Recognition of a LuxR family regulator by an antibody Fv

A protein surface rich in arginine and lysine poses an awkward chemical problem: its charges are well solvated, its side chains are flexible, and a partner must make up for the water it displaces. The site studied here, on a LuxR family transcriptional regulator from an Enterorhabdus species, mixed such residues with histidine, tyrosine and scattered acids across helices and loops.

The target sequence, possibly one domain of the protein: MLGEIGSQAEAGASTAGSADQLRLQCEAIANTYLLSKREAEVMFFLARGFKSSYVQEKLYVSEGTAKTHIRHIYRKLDVHSQQQLMRLVGTVEL

The starting heavy and light variable domains: VH: QVHLQQSGAELMKPGASVKISCKATGYSINDFAMEWVKQRPGHGLEWLGEIFIAEGTIHYNEKFKGKATFTTDTSSNTAYMQLSSLTSEDSAVYYCSRISNALKMSYWGQGTSVTVSS VL: DIVMTQATPSIPVTPGESVSISCRSNKSLVKSDGDAYLYWFLQRPGQSPRLLIFRLSRRGSGVPDRFSGSGSGTAFTLRISRVEAADVGIYFCLQDQQLPDTFGAGTKLELK

Here is the predicted structure of the unmutated complex.
């Protein structure tokens, strides 16, 4: 999963390579708001701009299951759109 | 302070339609989902569905699909629910609401009583 | 749909007593990591519902610690210690694990 964003390799730099930073930001959110393992996976897809259909394909879940995970993420984070989710993740300072 | 103000009680005839409003203050409805809940005496609470206004996504409880229709007017910060083809089974108090685990709160309108009489 | 059952419609209490309100589901609401999608609401006479407990055991904002939620699998309990007159009303459980969200029928707490 991280490889899809992590195509921007950066040697020896801070932990702030864009793919590494996004992954760490999502992990911090998942820990703070107590997301389940599956919800954390789904959230990381959403934070990268992927839509429900991609989540369904990659995680082999039904549309109903994907909707449920997204609803749970939204309620746990108090966000109600993917743009709000991406903004929230972007506010995490590591 | 978040507040949800619903429209007043409605006395309706069978077969008519009614539109209930839910005006939000203290936040933009575009930023959060709005949920709708039906309460009949002896039947408890029933979740009618939710609308994610920014995304335009609506999830109806299948039991009420075709009966309830959710719309919004962001310029007035108001959500609406229309009930069509009214029958006595639609006589209830209807709430708009929002649940937030992150804020550890739920917000509810005061309820709108709909009475369908023949 | 997940069916939520509150088998007891009414519980008479005396102020100062402790009481337990039960809720059952026809499917497990507890995930392998211990997360659960179970809520409790109180509706006082003439008022809208108010969140008491979310995610099985977490208290809502401003909810006193004499309210506690617990449970496992398909059986859930709201415990109220030292009941007060302001606690009268109808208590509902709610699940949001799977669409559609479903409520129990409610348990009315009333003073003797």
């Amino acid at each position: 999963m991280l490889g899809e964003i992590g195509s921007q390799a950066e040697a020896g730099a801070s932990t702030a390579g864009s793919a590494d930073q996004l992954r760490l930001q999502c992990e911090a959110i998942a820990n703070t708001y107590l997301l389940s393992k599956r919800e954390a996976e789904v959230m990381f897809f959403l934070a990268r701009g992927f839509k429900s259909s991609y989540v369904q394909e990659k995680l082999y879940v039904s549309e109903g299951t994907a909707k449920t995970h997204i609803r749970h993420i939204y309620r746990k984070l108090d966000v109600h759109s993917q743009q709000q989710l991406m903004r929230l993740v972007g506010t995490v300072e590591l | 302070q978040v507040h949800l103000q619903q429209s007043g009680a409605e006395l309706m005839k069978p077969g008519a339609s009614v539109k209930i409003s839910c005006k939000a203050t203290g936040y933009s409805i575009n930023d959060f989902a709005m949920e709708w809940v039906k309460q009949r005496p002896g039947h408890g609470l029933e979740w009618l569905g939710e609308i994610f206004i920014a995304e335009g996504t609506i999830h109806y409880n299948e039991k009420f699909k075709g009966k309830a229709t959710f719309t919004t007017d962001t310029s007035s910060n108001t959500a609406y629910m229309q009930l069509s083809s009214l029958t006595s089974e639609d006589s209830a108090v209807y709430y708009c609401s929002r649940i937030s685990n992150a804020l550890k709160m739920s917000y509810w309108g005061q309820g709108t009583s709909v009475t369908v009489s023949s | 749909d997940i069916v939520m059952t509150q088998a007891t419609p009414s519980i008479p209490v005396t102020p100062g007593e402790s009481v337990s309100i039960s809720c059952r589901s026809n499917k497990s609401l507890v995930k392998s990591d211990g997360d659960a999608y179970l809520y409790w609401f109180l509706q006082r006479p003439g008022q809208s519902p108010r969140l008491l407990i979310f995610r099985l055991s977490r208290r809502g904002s401003g909810v006193p610690d004499r309210f506690s939620g617990s449970g496992s699998g398909t059986a859930f309990t709201l415990r109220i210690s030292r009941v007060e007159a302001a606690d009268v009303g109808i208590y509902f459980c709610l699940q949001d694990q799977q669409l559609p969200d479903t409520f129990g029928a409610g348990t009315k707490l009333e003073l003797k």

All structures and outcomes were computed rather than measured, with changes in binding taken from a structure prediction model's assessment of each interface. Numbering is sequential along each chain, and antibody residues are always marked heavy or light; the rest belong to the target. Each trial was made from, and compared with, the best design so far, called the reference.

1. Isoleucine in place of heavy Leu103, with asparagine in place of light Asp35, ranked far worse than the starting design. The leucine, in CDR-H3, had only grazed target Asp78, whereas the aspartate, in CDR-L1, had formed a salt bridge with Lys76 despite lying near Glu39. Losing that charge pair was a plausible cost, but the variant could not be placed reliably and the replacements were not separated.

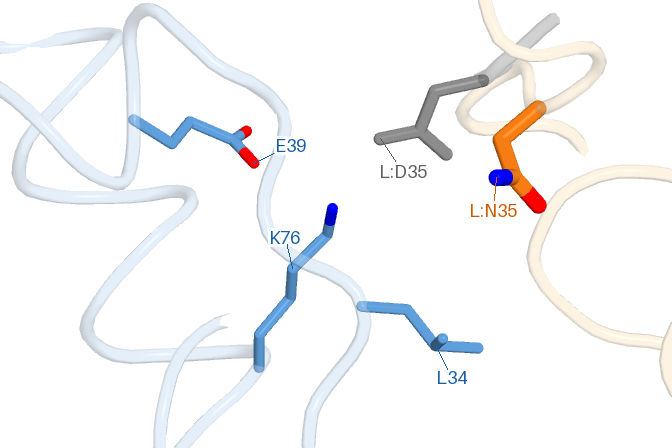
Asparagine (orange) in place of light Asp35 (gray), with target Leu34, Glu39 and Lys76 in blue. These views use one predicted model apiece and draw its polar contacts as dashes; the text counts only contacts that most of the models share.

2. Glutamine in place of heavy Glu35 and methionine in place of heavy Ser100 were predicted to weaken binding greatly. The glutamate, in CDR-H1, had paired with target Arg75, and the serine, in CDR-H3, had hydrogen-bonded to Asp78. No dependable structure emerged, though removal of either the charge or the hydroxyl could have been responsible.

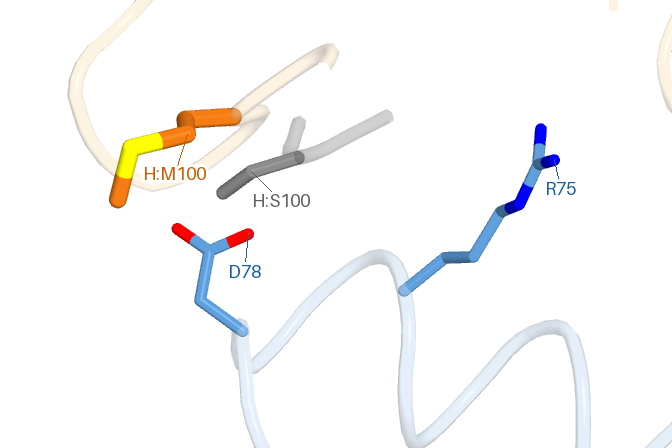
Methionine in place of heavy Ser100, with target Arg75 and Asp78.

3. Tryptophan in place of light Tyr37 was strongly disfavored by the calculation. This CDR-L1 tyrosine had rested against target His72 and Lys76 while hydrogen-bonding to Glu39 and Lys76. An indole is larger and lacks the hydroxyl, and it may have fitted poorly among the surrounding loops as they then stood. The binding geometry was too uncertain to tell.

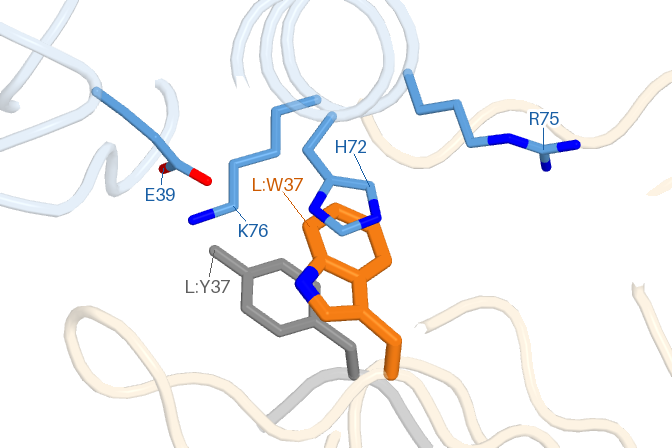
Tryptophan in place of light Tyr37, with target Glu39, His72, Arg75 and Lys76.

4. With tyrosine in place of heavy Asn30 and tryptophan in place of heavy His59, the design ranked far worse. The asparagine, in CDR-H1, had scarcely reached target Gln84, and the histidine, in CDR-H2, had lain against Lys67. Both replacements added bulk, but without a trustworthy model of the complex, crowding remained a conjecture.

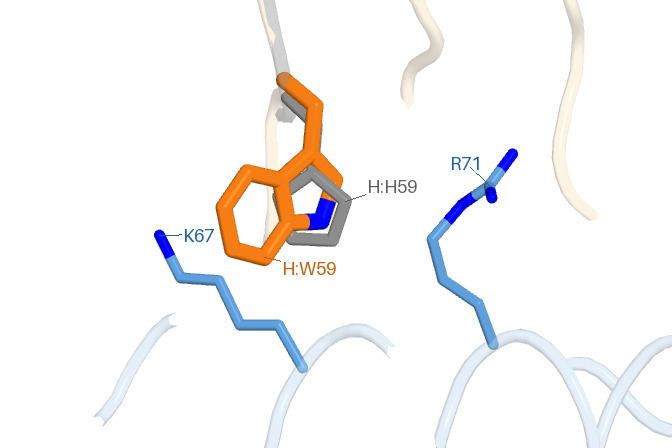
Tryptophan in place of heavy His59, laid onto the reference pose beside target Lys67 and Arg71.

5. Glutamine in place of heavy Phe32 and tyrosine in place of heavy Phe52 were predicted to strengthen binding greatly, and both entered the reference. In CDR-H1, phenylalanine had lain against target Asp78 and His80; glutamine stayed against His80 and hydrogen-bonded to it, as suits an amide beside a polar loop. In CDR-H2, tyrosine preserved the ring contacts with Tyr74 and His80. Heavy Asn101 also gained contact with target Lys76. Neither replacement could be credited alone.

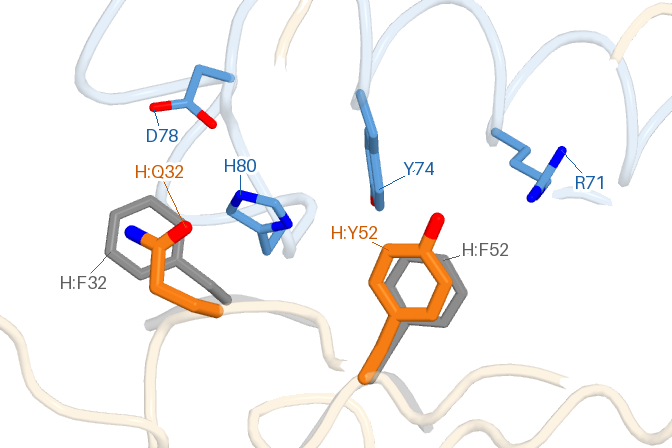
Tyrosine in place of heavy Phe52 and glutamine in place of heavy Phe32, with target Arg71, Tyr74, Asp78 and His80.

6. Alanine in place of heavy Arg98, together with leucine in place of light Gln97, ranked worse. Alanine gave up the CDR-H3 salt bridge to target Asp78, while leucine, in CDR-L3, retained a backbone hydrogen bond to His72. Although new polar contacts appeared at Arg75 and Lys76, heavy Asp31, heavy Ala33 and heavy Tyr52 lost interactions around target His80 and Gln84. The cost may therefore have spread beyond the replaced residues.

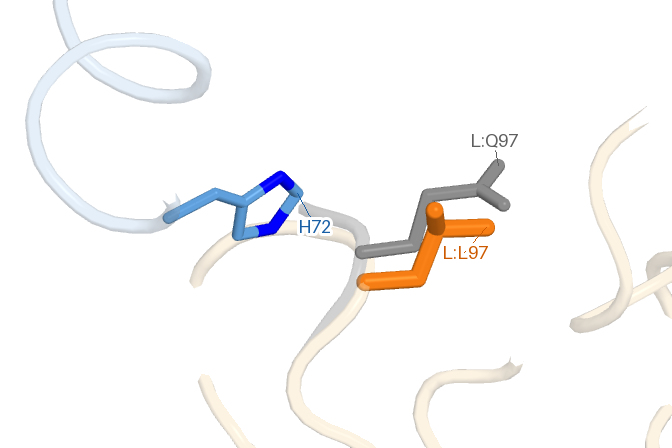
Leucine in place of light Gln97, with target His72.

7. Glutamine in place of light Arg58 and leucine in place of light Asp96 were predicted to be severely damaging. The arginine, in CDR-L2, had merely brushed target Leu34. The aspartate, in CDR-L3, had bonded to His72 through its backbone and paired with Arg75, whose charge leucine cannot compensate. That seemed the likelier cause, although the variant had no reliable bound arrangement.

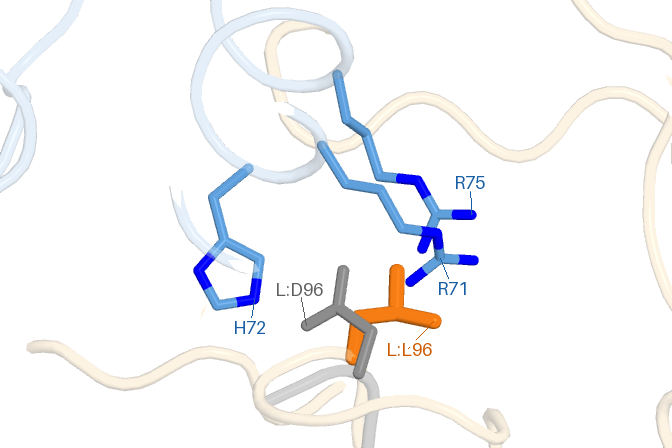
Leucine in place of light Asp96, laid onto the reference pose beside target Arg71, His72 and Arg75.

8. Threonine in place of heavy Ala54, with arginine in place of heavy Asn101, ranked far worse. Threonine made fuller contact between CDR-H2 and target Ser81. In CDR-H3, asparagine had lain against Arg75 and Lys76 and shared a backbone hydrogen bond with Arg75. The new arginine bonded through its backbone to Asp78 instead and brought its positive charge close to Arg75. Repulsion was a reasonable, though unisolated, explanation.

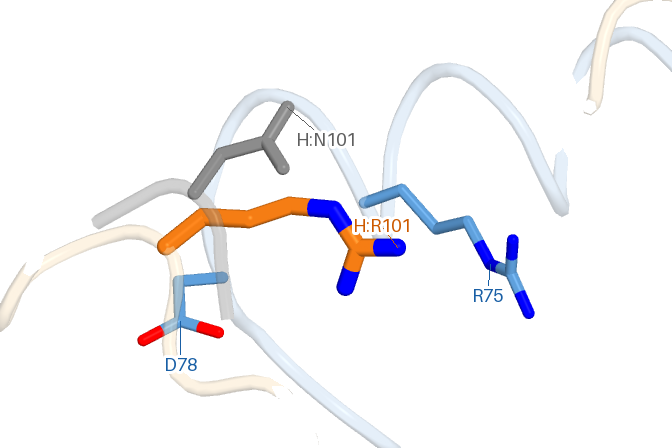
Arginine in place of heavy Asn101, with the earlier binder laid onto the new pose beside target Arg75 and Asp78.

9. Phenylalanine in place of heavy Ile99 was favored by the calculation and was carried into the reference. Isoleucine, in CDR-H3, had rested on target Arg75, yet the ring only skimmed Arg75, Asp78 and His80. Heavy Asn101 exchanged its hydrogen bond to the Arg75 backbone for one to the Lys76 backbone, and light Tyr37 engaged Lys76, while heavy Arg98 lost its salt bridge to Asp78. Direct contacts did not explain the gain; the ring may have helped shape the loop.

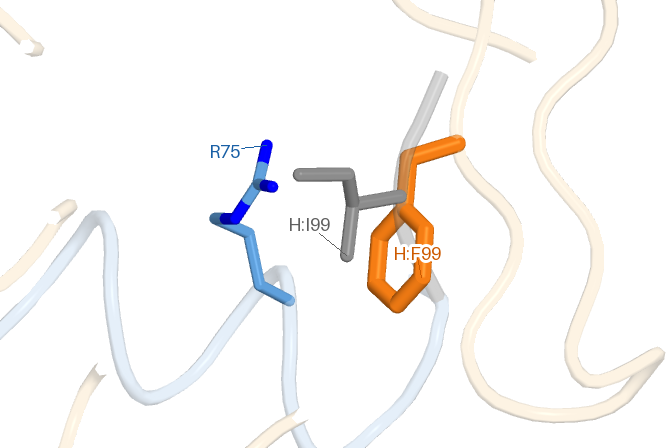
Phenylalanine in place of heavy Ile99, with target Arg75.

10. Leucine in place of heavy Phe99 and arginine in place of light Leu99 were predicted to weaken binding sharply. The heavy-chain leucine restored packing against target Arg75, but heavy Asn101 lost its bond to the Lys76 backbone. In CDR-L3, the original leucine had lain against Lys67 and Arg71, whereas arginine kept only the Arg71 contact and set like charges together. Repulsion, loss of the ring or both could have contributed.

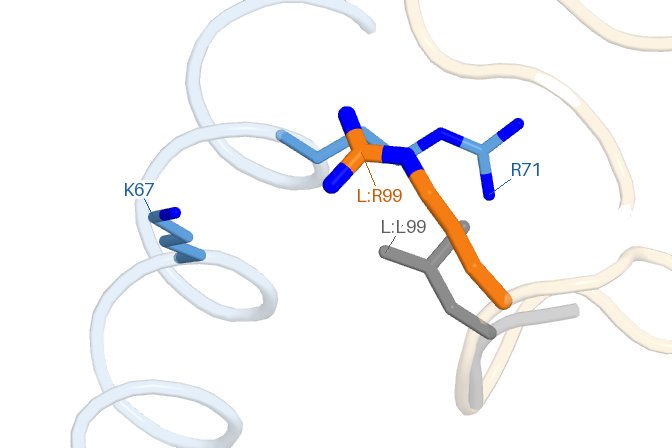
Arginine in place of light Leu99, with target Lys67 and Arg71.

11. Glutamate in place of heavy His59, combined with glutamine in place of light Arg55, ranked worse. Locally the electrostatics looked improved: glutamate turned a packing contact with target Lys67 into a salt bridge, and glutamine removed a CDR-L2 positive charge beside Lys76. However, the arginine had also lain against Lys76, which glutamine hardly reached, and both heavy Asn101 and light Tyr37 lost hydrogen bonds to that residue. A looser fit there may have outweighed the better charge balance.

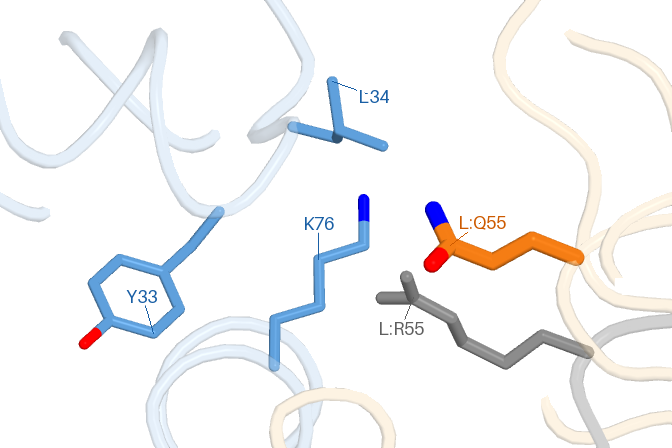
Glutamine in place of light Arg55, with target Tyr33, Leu34 and Lys76.

12. Valine in place of heavy Tyr52 and threonine in place of light Asp101 were heavily disfavored by the calculation. Tyrosine had spanned target Tyr74 and His80, but the smaller valine reached only His80. Threonine, in CDR-L3, made no lasting target contact where aspartate had paired with Arg71. Heavy Glu55 also lost its hydrogen bond to Tyr74, so packing and polar interactions suffered together.

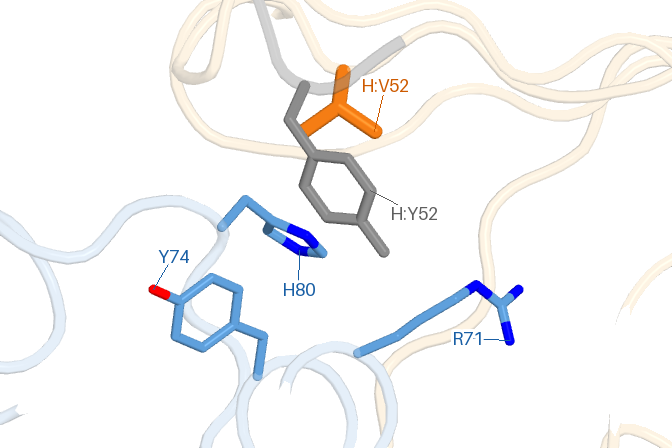
Valine in place of heavy Tyr52, with target Arg71, Tyr74 and His80.

13. Aspartate in place of heavy Glu55 was predicted to weaken binding. From CDR-H2, glutamate had lain against target Tyr74 and Ser81 and hydrogen-bonded to Tyr74 and the Gln82 backbone. Aspartate made only glancing contact with His80 and Ser81. Since the charge was unchanged, the missing methylene probably left the carboxylate short of its partners.

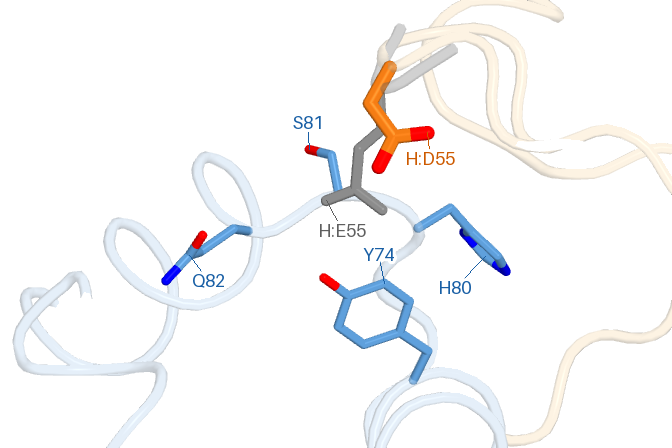
Aspartate in place of heavy Glu55, with target Tyr74, His80, Ser81 and Gln82.

14. With valine in place of heavy Phe99, the design ranked far worse. The ring's marginal contacts gave way to none that persisted, heavy Asn101 lost its bond to the target Lys76 backbone, and light Asp35 came near the like charge of Glu39. A new salt bridge from light Asp101 to Arg75 evidently did not compensate. The result supported an indirect role for the ring, one that the aliphatic side chains seemed to fill less well.

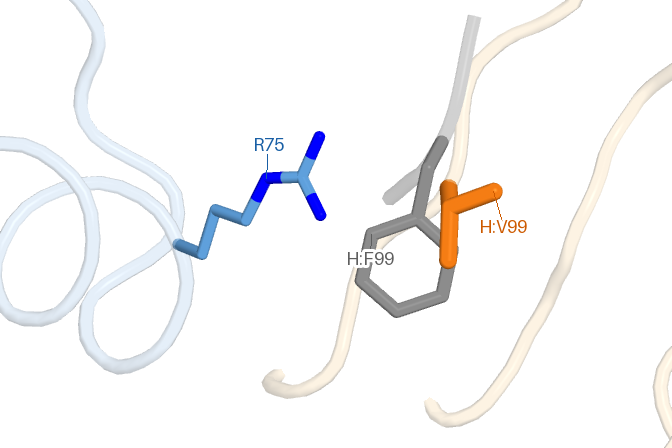
Valine in place of heavy Phe99, with target Arg75.

15. Threonine in place of heavy Asp31 and phenylalanine in place of heavy Tyr52 were predicted to be highly damaging. In CDR-H1, threonine kept the backbone hydrogen bond to target Gln84 but lost that to His80. Phenylalanine met Tyr74 and His80 as tyrosine had. These modest differences did not account for so large an effect, and the roles of the lost carboxylate and hydroxyl remained unresolved.

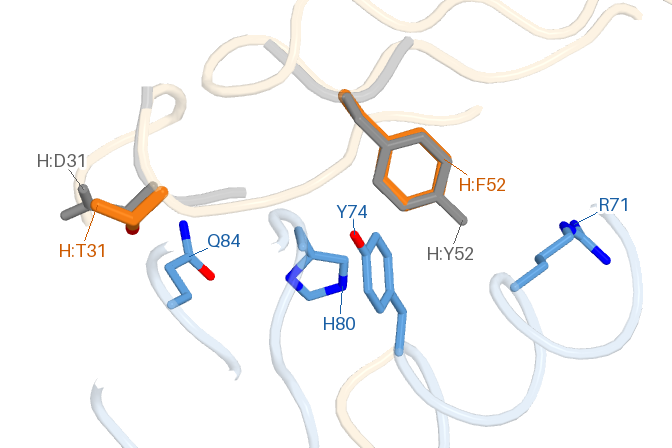
Phenylalanine in place of heavy Tyr52 and threonine in place of heavy Asp31, with target Arg71, Tyr74, His80 and Gln84.

16. Histidine in place of heavy Asp31, with tyrosine in place of light Asp101, ranked far worse. The heavy-chain aspartate had bonded through its backbone to target His80 and Gln84, and the light-chain aspartate had paired with Arg71. Withdrawing acids from a basic surface was a likely penalty, but the model gave no dependable view of the new contacts.

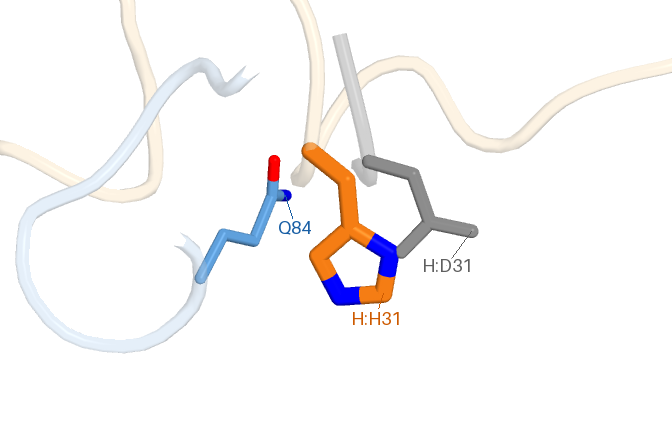
Histidine in place of heavy Asp31, laid onto the reference pose beside target Gln84.

17. Threonine in place of light Asp101, on its own, was predicted to weaken binding greatly. The complex could not be modelled with confidence, but a neutral side chain cannot reproduce the salt bridge to target Arg71, which suggested that this charge pair mattered. The replacement thus sufficed for a large loss without the valine that accompanied it in trial 12.

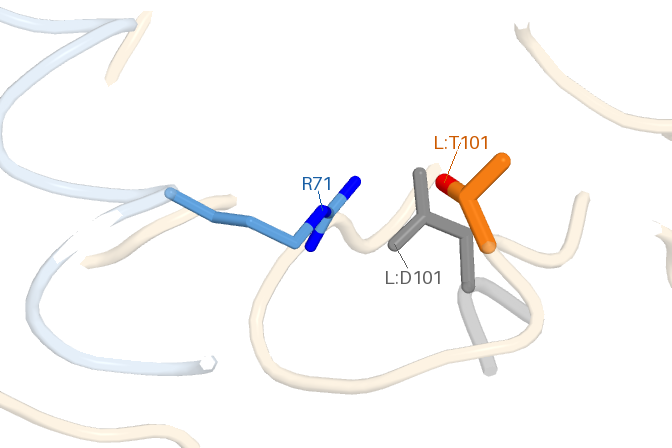
Threonine in place of light Asp101, with target Arg71.

18. Serine in place of heavy Asn101 and tryptophan in place of light Tyr37 were predicted to be advantageous, and both were kept. Where asparagine had bonded to the target Lys76 backbone, serine bonded to the Arg75 backbone and, through its own backbone, to Asp78. Tryptophan retained the packing against His72 and Lys76 but gave up tyrosine's hydrogen bonds to Glu39 and Lys76. Because it had ranked far worse alone in trial 3, its effect appeared to depend on context, supplied perhaps by the smaller serine or by the replacements adopted in between.

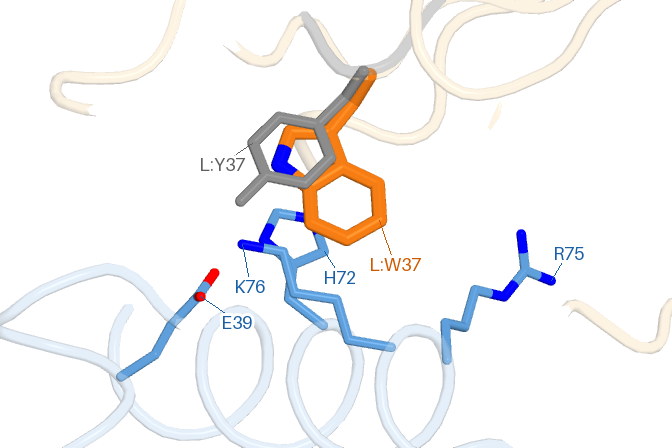
Tryptophan in place of light Tyr37, with target Glu39, His72, Arg75 and Lys76.

The design from trial 18 was the best overall, ranking far better than the start, with a confidently predicted interface. It carried heavy Gln32, heavy Tyr52, heavy Phe99, heavy Ser101 and light Trp37.

Its sequences: VH: QVHLQQSGAELMKPGASVKISCKATGYSINDQAMEWVKQRPGHGLEWLGEIYIAEGTIHYNEKFKGKATFTTDTSSNTAYMQLSSLTSEDSAVYYCSRFSSALKMSYWGQGTSVTVSS VL: DIVMTQATPSIPVTPGESVSISCRSNKSLVKSDGDAWLYWFLQRPGQSPRLLIFRLSRRGSGVPDRFSGSGSGTAFTLRISRVEAADVGIYFCLQDQQLPDTFGAGTKLELK

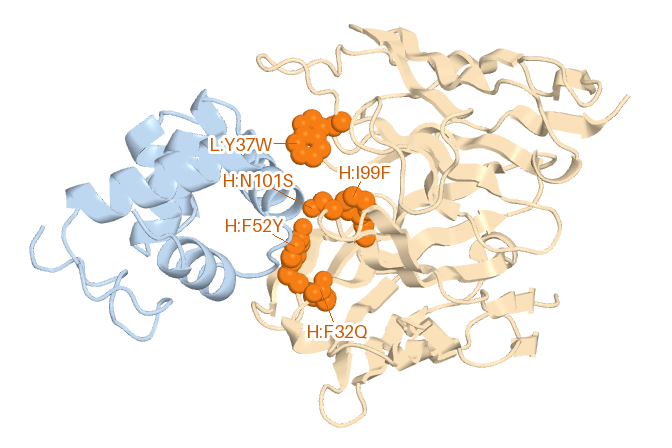
The whole final complex, with the target in pale blue, the binder in pale orange and side chains that differ from the start as orange spheres.

The predictions favored, above all, carboxylates facing the target's basic helical residues: light Asp101 at Arg71, heavy Glu35 and light Asp96 at Arg75, heavy Glu50 at both, and light Asp35 at Lys76. Of these, only light Asp101 was tested alone, and heavy Glu50 was never varied. Reach counted as well as charge, with glutamate preferred at heavy position 55 to span target Tyr74 and Gln82.

Around those acids, the favored design placed aromatic rings at heavy position 52, against target Tyr74 and His80, and at light position 37, against His72 and Lys76. Neutral polar residues at heavy positions 32, 100 and 101 bonded to target His80, Asp78 and the Arg75 backbone, while light Leu99 lay along Lys67 and Arg71. Phenylalanine was preferred at heavy position 99 despite little direct contact. The calculations argued against removing or shortening the paired acids, adding arginine beside target Arg71 or Arg75, loosening the fit around Lys76, and trading the heavy-chain rings at 52 and 99 for smaller aliphatic groups.